An antibody Fv against a Salinisphaera universal stress protein

The target was a universal stress protein from Salinisphaera sp. PC39, or possibly one domain of it.

Target sequence: MANKLLVPIDLNQEEVLDPVFKAVTELAAAHDAEVDLLTVVPNLDAGIFPYVSQDLLQQTLDAANKRIREIGETRLGDSGLTWRAEALIGPIARTIVDTAEDKGSDLIVMASHDPGVLDILLGSVADQVLRRAHCSVLIVRQRPQR

Starting Fv: VH: QVQLLESGAELARPGASVKLSCKASGYTFTDYAIQWVRQRPGQGLEWIGAIEPENGQTRYSQKFKGKATLTADTSSSTASMQLSSLASEDSAVYYCARDRGYLDYWGQGTSVTVSS VL: DIQMTQSPSSLSASLGGKVTITCKANQDVVILLAWYQHKPGKGPRLLIYYISRLASGISSRFSGSGSGRDYSFSISNLEPEDAATYYCLQTVSLPYTFGGGTKLEIK

Folding the sequences together gives this model.
Amino acid sequence: MANKLLVPIDLNQEEVLDPVFKAVTELAAAHDAEVDLLTVVPNLDAGIFPYVSQDLLQQTLDAANKRIREIGETRLGDSGLTWRAEALIGPIARTIVDTAEDKGSDLIVMASHDPGVLDILLGSVADQVLRRAHCSVLIVRQRPQR
Amino acid sequence: QVQLLESGAELARPGASVKLSCKASGYTFTDYAIQWVRQRPGQGLEWIGAIEPENGQTRYSQKFKGKATLTADTSSSTASMQLSSLASEDSAVYYCARDRGYLDYWGQGTSVTVSS
Amino acid sequence: DIQMTQSPSSLSASLGGKVTITCKANQDVVILLAWYQHKPGKGPRLLIYYISRLASGISSRFSGSGSGRDYSFSISNLEPEDAATYYCLQTVSLPYTFGGGTKLEIK
């Protein structure tokens, strides 16, 4: 059962948060689950080797930590759920999978970036998380509003 | 269980080459870089270089360019380091480690002794 | 390159005591700082990552703290098995750099 949820959030794609948090809130309430919000600041240039200015990385991490906490307060502050928020540094998909393992997460809940009918249906981060994760993954798709 | 098993001790003459191996098990080998670290007698730990097994990309400490060559064989989950043109200064213990943004699992070390 | 200055280079302490080791970086290492225990004949062992997080299976007698450029590592309730050399490591940028090490003797 889903007792610990990990919810990766792309701070550059906040428009997909509504359907993600709808799913998270419903699942967490149904199972009395804890919610870990995670955003990942990439530190690597095209691969897994570090290549970023330390001053810029620090500023970005501080901003990411502030923003992910604000999202948690906005979306979960009145929910009665136990939740936490943090920003980490690393390759995005690997850091998500490693964090789920380290925290003992039962389910990763994340958005799918819909690239359109003629493109790949999954974003590269979601595809890599699905391939690598050792726990269940829920991919949340946004239905077009009518 | 993540394990990195390194090859056995090497005794070499000056000018020779040796190839050290690091066999990974307990995880998907291509998901993490392998880092190589040296410790000379009586000294601290020193970074040599890294390889990304999925695509074979490498980075080297400037000190080890031309000395060390890193490779990875994904079919056997084995990272290797060749040390060329061995000199007495190359006598050390050599470690491999898995990189998760920190080095979480290490091999037991391979001792290389270059006889003068 | 980031230089890690670790101190002291050696220390001696009594069973049941507490020790603190420091690392100072010449640049911000932005949470990517870890502490290792190294005993002769064995590979290094991860104790602390992300400055203060305890690695899996590691005793809570080990702790880490710090920010920016100044980092500390402590061992409480010293046991004979704690005799080892300890290293900090930054992984924020290549080349990865270790502190010079601290040899801990238990008297």
């Amino acid at each position: 059962m889903a007792n610990k949820l990990l919810v990766p959030i792309d701070l550059n794609q906040e428009e997909v948060l509504d359907p993600v948090f709808k799913a998270v809130t419903e699942l967490a309430a149904a199972h009395d689950a804890e919610v870990d919000l995670l955003t990942v600041v990439p530190n690597l240039d095209a691969g897994i080797f570090p290549y970023v200015s330390q001053d810029l990385l620090q500023q970005t991490l501080d901003a990411a930590n502030k923003r992910i906490r604000e999202i948690g307060e906005t979306r979960l502050g009145d929910s009665g759920l136990t939740w936490r928020a943090e920003a980490l540094i690393g390759p995005i998909a690997r850091t998500i999978v490693d964090t789920a393992e380290d925290k003992g997460s039962d389910l990763i809940v994340m958005a799918s970036h819909d690239p359109g009918v003629l493109d790949i249906l999954l974003g590269s981060v979601a595809d890599q998380v699905l391939r690598r994760a050792h726990c269940s993954v829920l991919i949340v798709r946004q239905r077009p509003q009518r | 269980q993540v394990q990195l098993l390194e090859s056995g001790a090497e005794l070499a003459r000056p000018g020779a080459s040796v190839k050290l191996s690091c066999k990974a098990s307990g995880y998907t080998f291509t998901d993490y870089a392998i880092q190589w670290v040296r410790q000379r007698p009586g000294q601290g730990l020193e970074w040599i270089g890294a390889i990304e097994p999925e695509n074979g990309q490498t980075r080297y400490s400037q000190k080890f360019k031309g000395k060390a060559t890193l490779t990875a064989d994904t079919s056997s989950s084995t990272a290797s380091m060749q040390l060329s043109s061995l000199a007495s200064e190359d006598s050390a213990v050599y470690y491999c480690a898995r990189d998760r943004g920190y080095l979480d699992y290490w091999g037991q070390g391979t001792s290389v002794t270059v006889s003068s | 390159d980031i230089q890690m200055t670790q101190s002291p280079s050696s220390l001696s302490a009594s069973l049941g005591g507490k020790v603190t080791i420091t690392c100072k970086a010449n640049q911000d290492v932005v949470i990517l700082l870890a502490w290792y225990q190294h005993k002769p004949g064995k590979g290094p062992r991860l104790l602390i990552y992300y400055i203060s997080r305890l690695a899996s299976g590691i005793s809570s007698r080990f702790s880490g703290s710090g920010s920016g450029r100044d980092y500390s590592f402590s061992i409480s309730n010293l046991e004979p098995e704690d005799a080892a050399t300890y290293y900090c490591l930054q992984t924020v940028s290549l080349p990865y750099t270790f502190g010079g090490g601290t040899k801990l003797e238990i008297k």

The target site included a strand (Glu86 to Ile89), a helical face running from Gln54 to Leu61, the segment preceding that helix, and a charged helical patch containing Arg94, Asp98, Glu101, Asp102 and Arg132. Binder residues are marked VH or VL and numbered sequentially along each chain. All structures and outcomes were computed rather than measured, each effect coming from a comparison of predicted interfaces.

1. VH Glu54Gln changed a CDR-H2 residue that only grazed target Arg132. Introduced into the binder, it gave a predicted affinity far below that of the starting design. No reliable pose emerged, so the contacts offered no explanation, although a lost attraction to the arginine may have contributed.

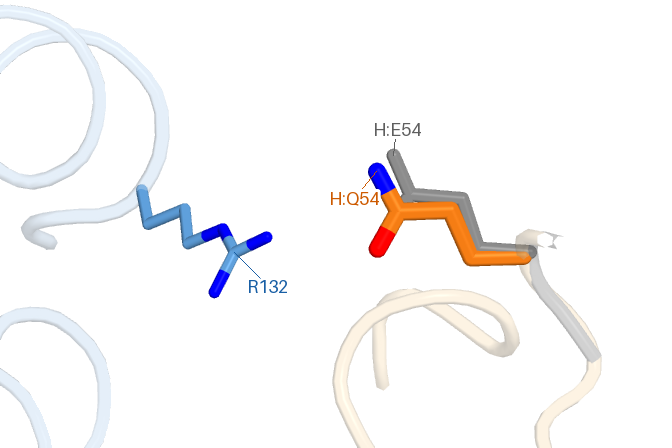
VH Glu54Gln laid onto the earlier pose near target Arg132, with the old side chain gray, the new one orange and the target residue blue. Only one of the repeated predictions is pictured each time, with dashes for its possible hydrogen bonds; a bond that most other predictions lack is treated as absent in the text.

2. VH Gln57Phe replaced a CDR-H2 glutamine in marginal contact with target Phe49. The change seemed to hurt predicted binding. The phenylalanine found no stable partner, and a new salt bridge from VH Arg100 to target Glu101 apparently did not compensate. Having an aromatic neighbour did not ensure ring packing.

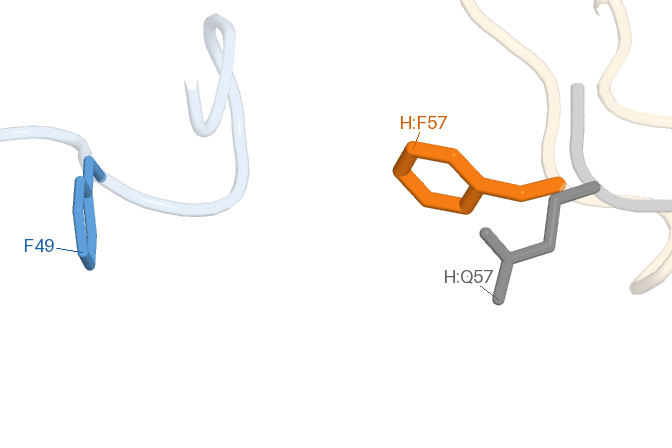
VH Gln57Phe beside target Phe49.

3. VL Ile31Gln altered a CDR-L1 residue resting against target Leu61 and Ile89. The computed verdict was improved binding, and this variant became the running best. Glutamine kept that packing, added Leu88, and hydrogen-bonded to the backbone of target Ala87 and Ile89. Hydrogen bonds also appeared from VL Tyr49 to target Asp102 and from VL Tyr50 to the target Ile89 backbone. An amide can both donate and accept hydrogen bonds, which probably suited the strand's exposed backbone.

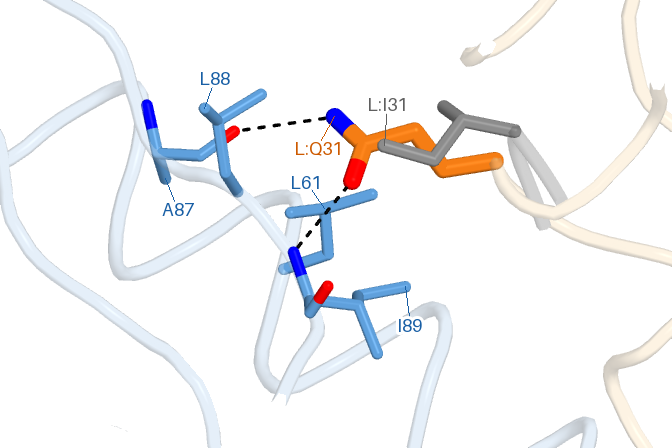
VL Ile31Gln with target Leu61, Ala87, Leu88 and Ile89.

4. VH Asp99Gln changed a CDR-H3 residue whose backbone hydrogen-bonded to target Arg94. With this mutation, the binder ranked below the running best in predicted binding. Glutamine made no consistent target contact. Since the lost bond involved the main chain, aspartate may have helped by shaping the loop.

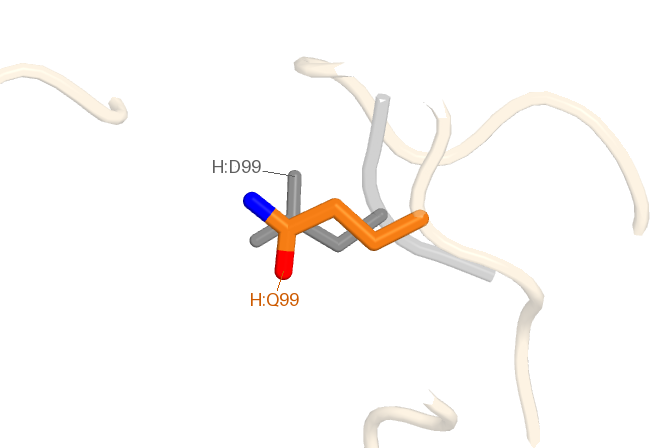
VH Asp99Gln, with no target residue near enough to draw.

5. VL Gln31Trp replaced the glutamine that lay against target Leu61, Leu88 and Ile89 and bonded to the strand backbone. The variant was predicted to be a severely impaired binder. It had no dependable pose; plausibly the indole was too bulky and could not reproduce the amide's hydrogen bonding.

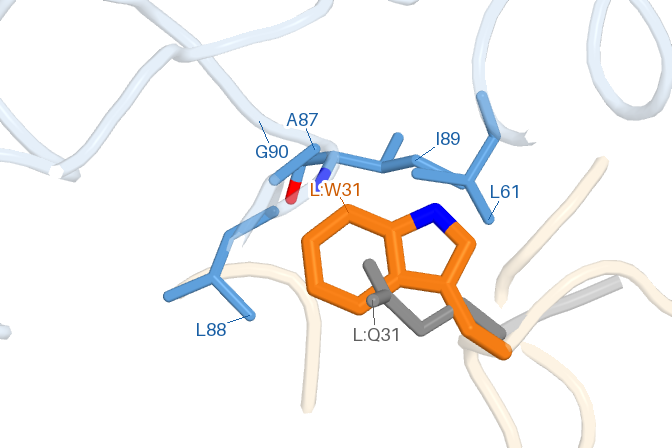
VL Gln31Trp laid onto the earlier pose, with target Leu61 and Ala87 through Gly90.

6. VH Arg100Tyr replaced a CDR-H3 arginine that formed salt bridges with target Asp98 and Asp102, and also packed against Asp98 and bonded to its backbone. Once it was introduced, modelled affinity was compromised. Tyrosine lay against target Pro91 and Arg94 instead. Other contacts shifted, with VH Tyr102 replacing VH Tyr32 as a hydrogen-bond partner of target Asp98. The acidic patch probably needed the positive charge.

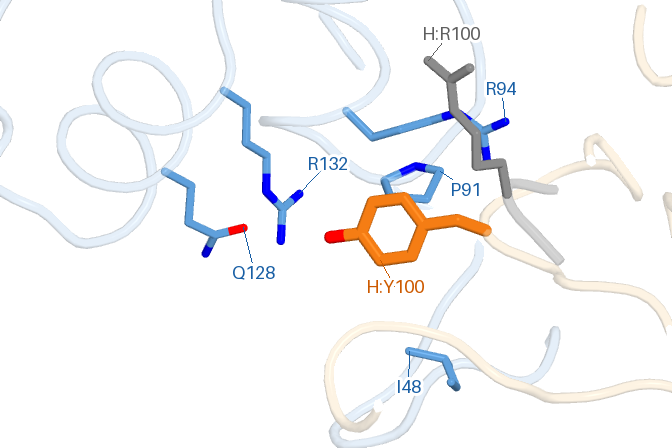
VH Arg100Tyr, with the old binder laid onto the new pose, among target Ile48, Pro91, Arg94, Gln128 and Arg132.

7. VL Tyr50Ser changed a CDR-L2 residue that covered target Leu88 and hydrogen-bonded to the Ile89 backbone. The change seemed to hurt predicted binding greatly. Serine held no lasting contact, and VH Tyr32 and VH Arg100 lost their hydrogen bonds to target Asp98. Serine was presumably too short to replace the ring, whose packing may have steadied the wider interface.

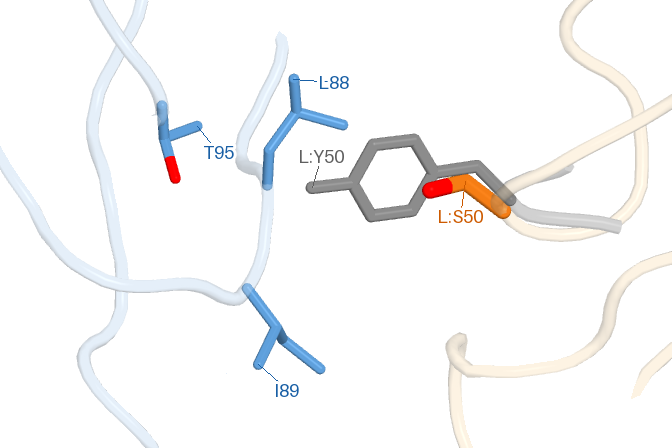
VL Tyr50Ser with target Leu88, Ile89 and Thr95.

8. VH Tyr32Trp replaced a CDR-H1 tyrosine that leaned on target Arg94 and Asp98 and hydrogen-bonded to the latter. The computed verdict was much worse binding. Tryptophan retained only Arg94, while VH Arg100 lost its packing and backbone bond with target Asp98, although some contacts formed elsewhere. The larger ring, lacking a hydroxyl, likely disturbed the arrangement around that aspartate.

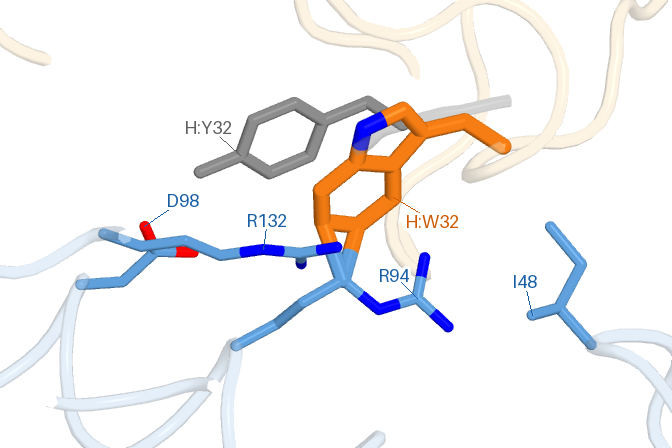
VH Tyr32Trp with target Ile48, Arg94, Asp98 and Arg132.

9. VL Asp28Pro changed a CDR-L1 aspartate lying near the similarly charged target Asp55. With it, the binder ranked above the running best in predicted binding, and the mutation was carried forward. Proline packed against target Gln54, as did VL Ile2, and VL Val30 gained contact with target Leu61, while VL Tyr50 lost its bond to the target Ile89 backbone. Relief of repulsion, added packing and a stiffer loop were all plausible causes, which this variant could not separate.

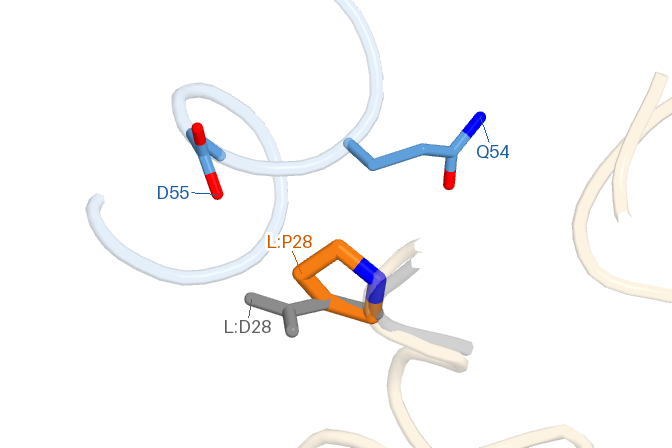
VL Asp28Pro beside target Gln54 and Asp55.

10. VH Asp31Asn altered a CDR-H1 residue that met target Arg132 through packing and a salt bridge. The variant was predicted to be a roughly equivalent binder and was not kept. Asparagine preserved the packing, and VH Glu54 took up a salt bridge with that arginine, perhaps offsetting the one lost.

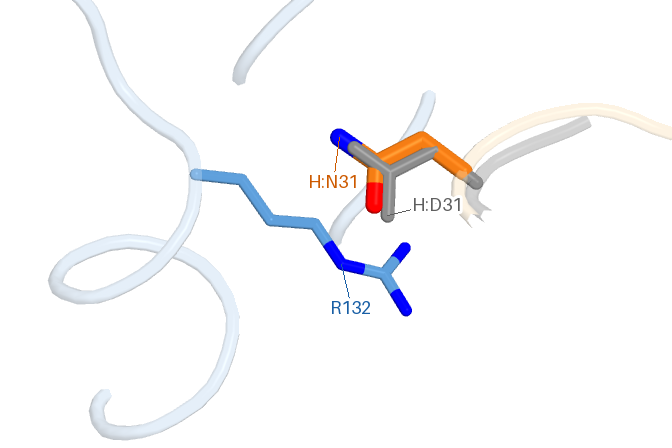
VH Asp31Asn beside target Arg132.

11. VH Tyr32Gln again replaced the tyrosine contacting target Arg94 and Asp98. Its introduction lowered the expected affinity. Glutamine only brushed those residues, and VH Asp31 no longer packed against target Arg132. Together with the tryptophan result, this suggested that neither polarity nor aromatic bulk sufficed: tyrosine offered a fitting ring and a well-placed hydroxyl.

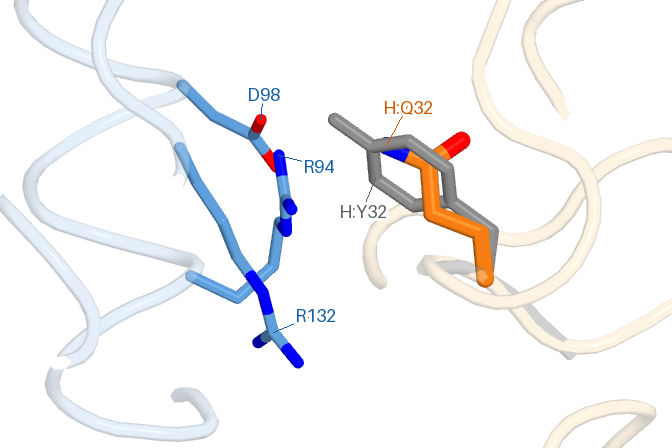
VH Tyr32Gln with target Arg94, Asp98 and Arg132.

12. VL Gln27Asn shortened a CDR-L1 side chain that skimmed target Gln54. The change seemed to do little to predicted binding, and the running best stood. Asparagine made the same glancing contact, consistent with a peripheral position.

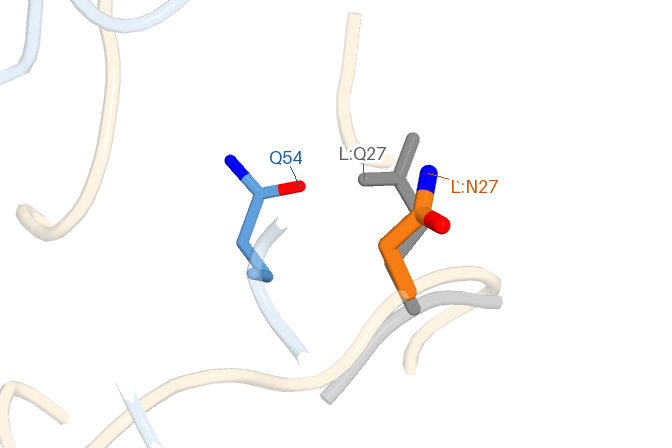
VL Gln27Asn beside target Gln54.

13. VH Arg100His replaced the arginine that by then formed salt bridges with target Asp98, Glu101 and Asp102. In the prediction, binding worsened sharply. Histidine touched target Arg94 and Asp98 and hydrogen-bonded to Asp98, but made no salt bridge, and VH Tyr102 lost its bond to target Asp102. Being mostly neutral, histidine probably shared tyrosine's inability to complement the acidic patch.

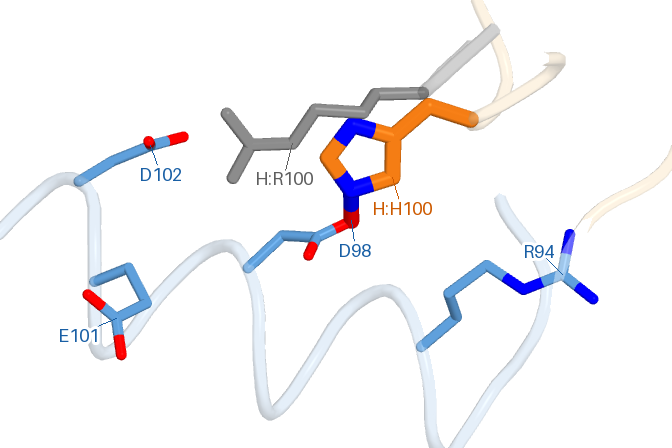
VH Arg100His with target Arg94, Asp98, Glu101 and Asp102.

14. VL Gln31Ile restored the starting residue in place of the glutamine bonded to the backbone of target Ala87 and Ile89. With it, the binder fell far below the running best in predicted binding. Isoleucine still met target Leu61 and Ile89, but the backbone bonds and Leu88 packing disappeared. This supported the inference that hydrophobic contact alone served the strand less well.

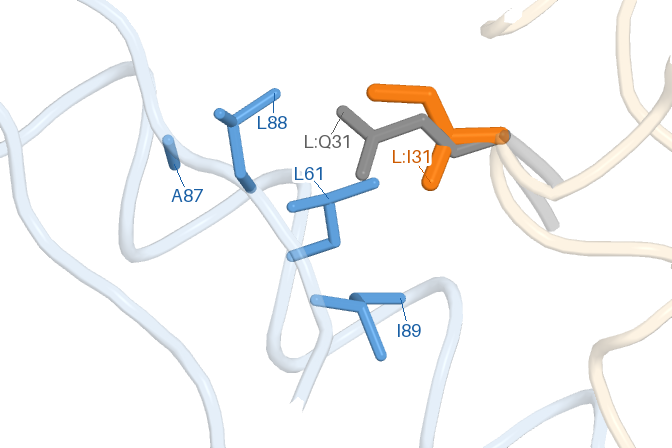
VL Gln31Ile with target Leu61, Ala87, Leu88 and Ile89.

15. VH Tyr102Trp changed a CDR-H3 residue hydrogen-bonded to target Asp102. The variant came out as about equivalent in predicted binding and was not adopted. Tryptophan had no persistent target contact. VH Arg100 lost its bond to the target Asp98 backbone, while VL Tyr50 regained its bond to the target Ile89 backbone. The lost bonds were apparently minor or compensated.

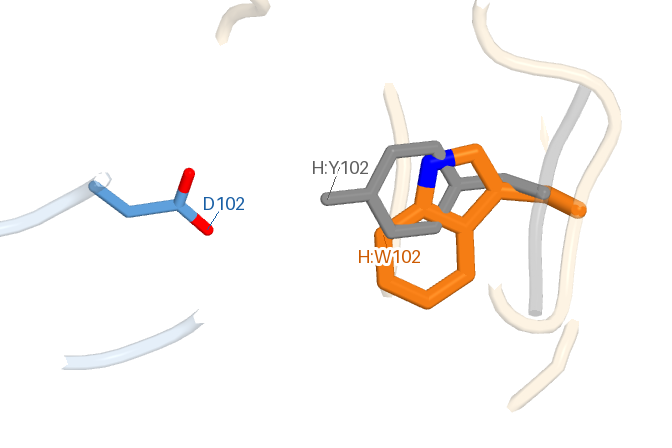
VH Tyr102Trp beside target Asp102.

The overall best design was VL Ile31Gln + VL Asp28Pro. It was predicted to bind far better than the start, with moderate confidence in the modelled interface.

Final Fv: VH: QVQLLESGAELARPGASVKLSCKASGYTFTDYAIQWVRQRPGQGLEWIGAIEPENGQTRYSQKFKGKATLTADTSSSTASMQLSSLASEDSAVYYCARDRGYLDYWGQGTSVTVSS VL: DIQMTQSPSSLSASLGGKVTITCKANQPVVQLLAWYQHKPGKGPRLLIYYISRLASGISSRFSGSGSGRDYSFSISNLEPEDAATYYCLQTVSLPYTFGGGTKLEIK

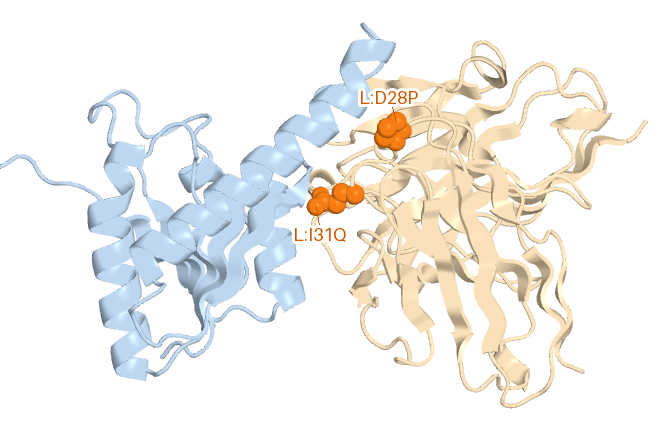
The final complex, with the target pale blue, the binder pale orange and the side chains that differ from the start as orange spheres.

On the light chain, the predictions favored an amide at VL 31 to pair with the target strand's backbone, and a tyrosine ring at VL 50 against target Leu88. At VL 28 they preferred proline against target Gln54 to an acid near target Asp55. On the heavy chain, they favored arginine's long, positive side chain at VH 100 for target Asp98, Glu101 and Asp102, and tyrosine at VH 32 for target Arg94 and Asp98. They also favored keeping VH Glu54, VH Gln57 and VH Asp99, for less clear reasons.

Conservative mutations were tolerated at VH 31, VH 102 and VL 27. The choices to avoid, by these predictions, were tryptophan at VL 31 or VH 32, a purely hydrophobic side chain at VL 31, removal of the ring at VL 50 or VH 32, and loss of the positive charge at VH 100.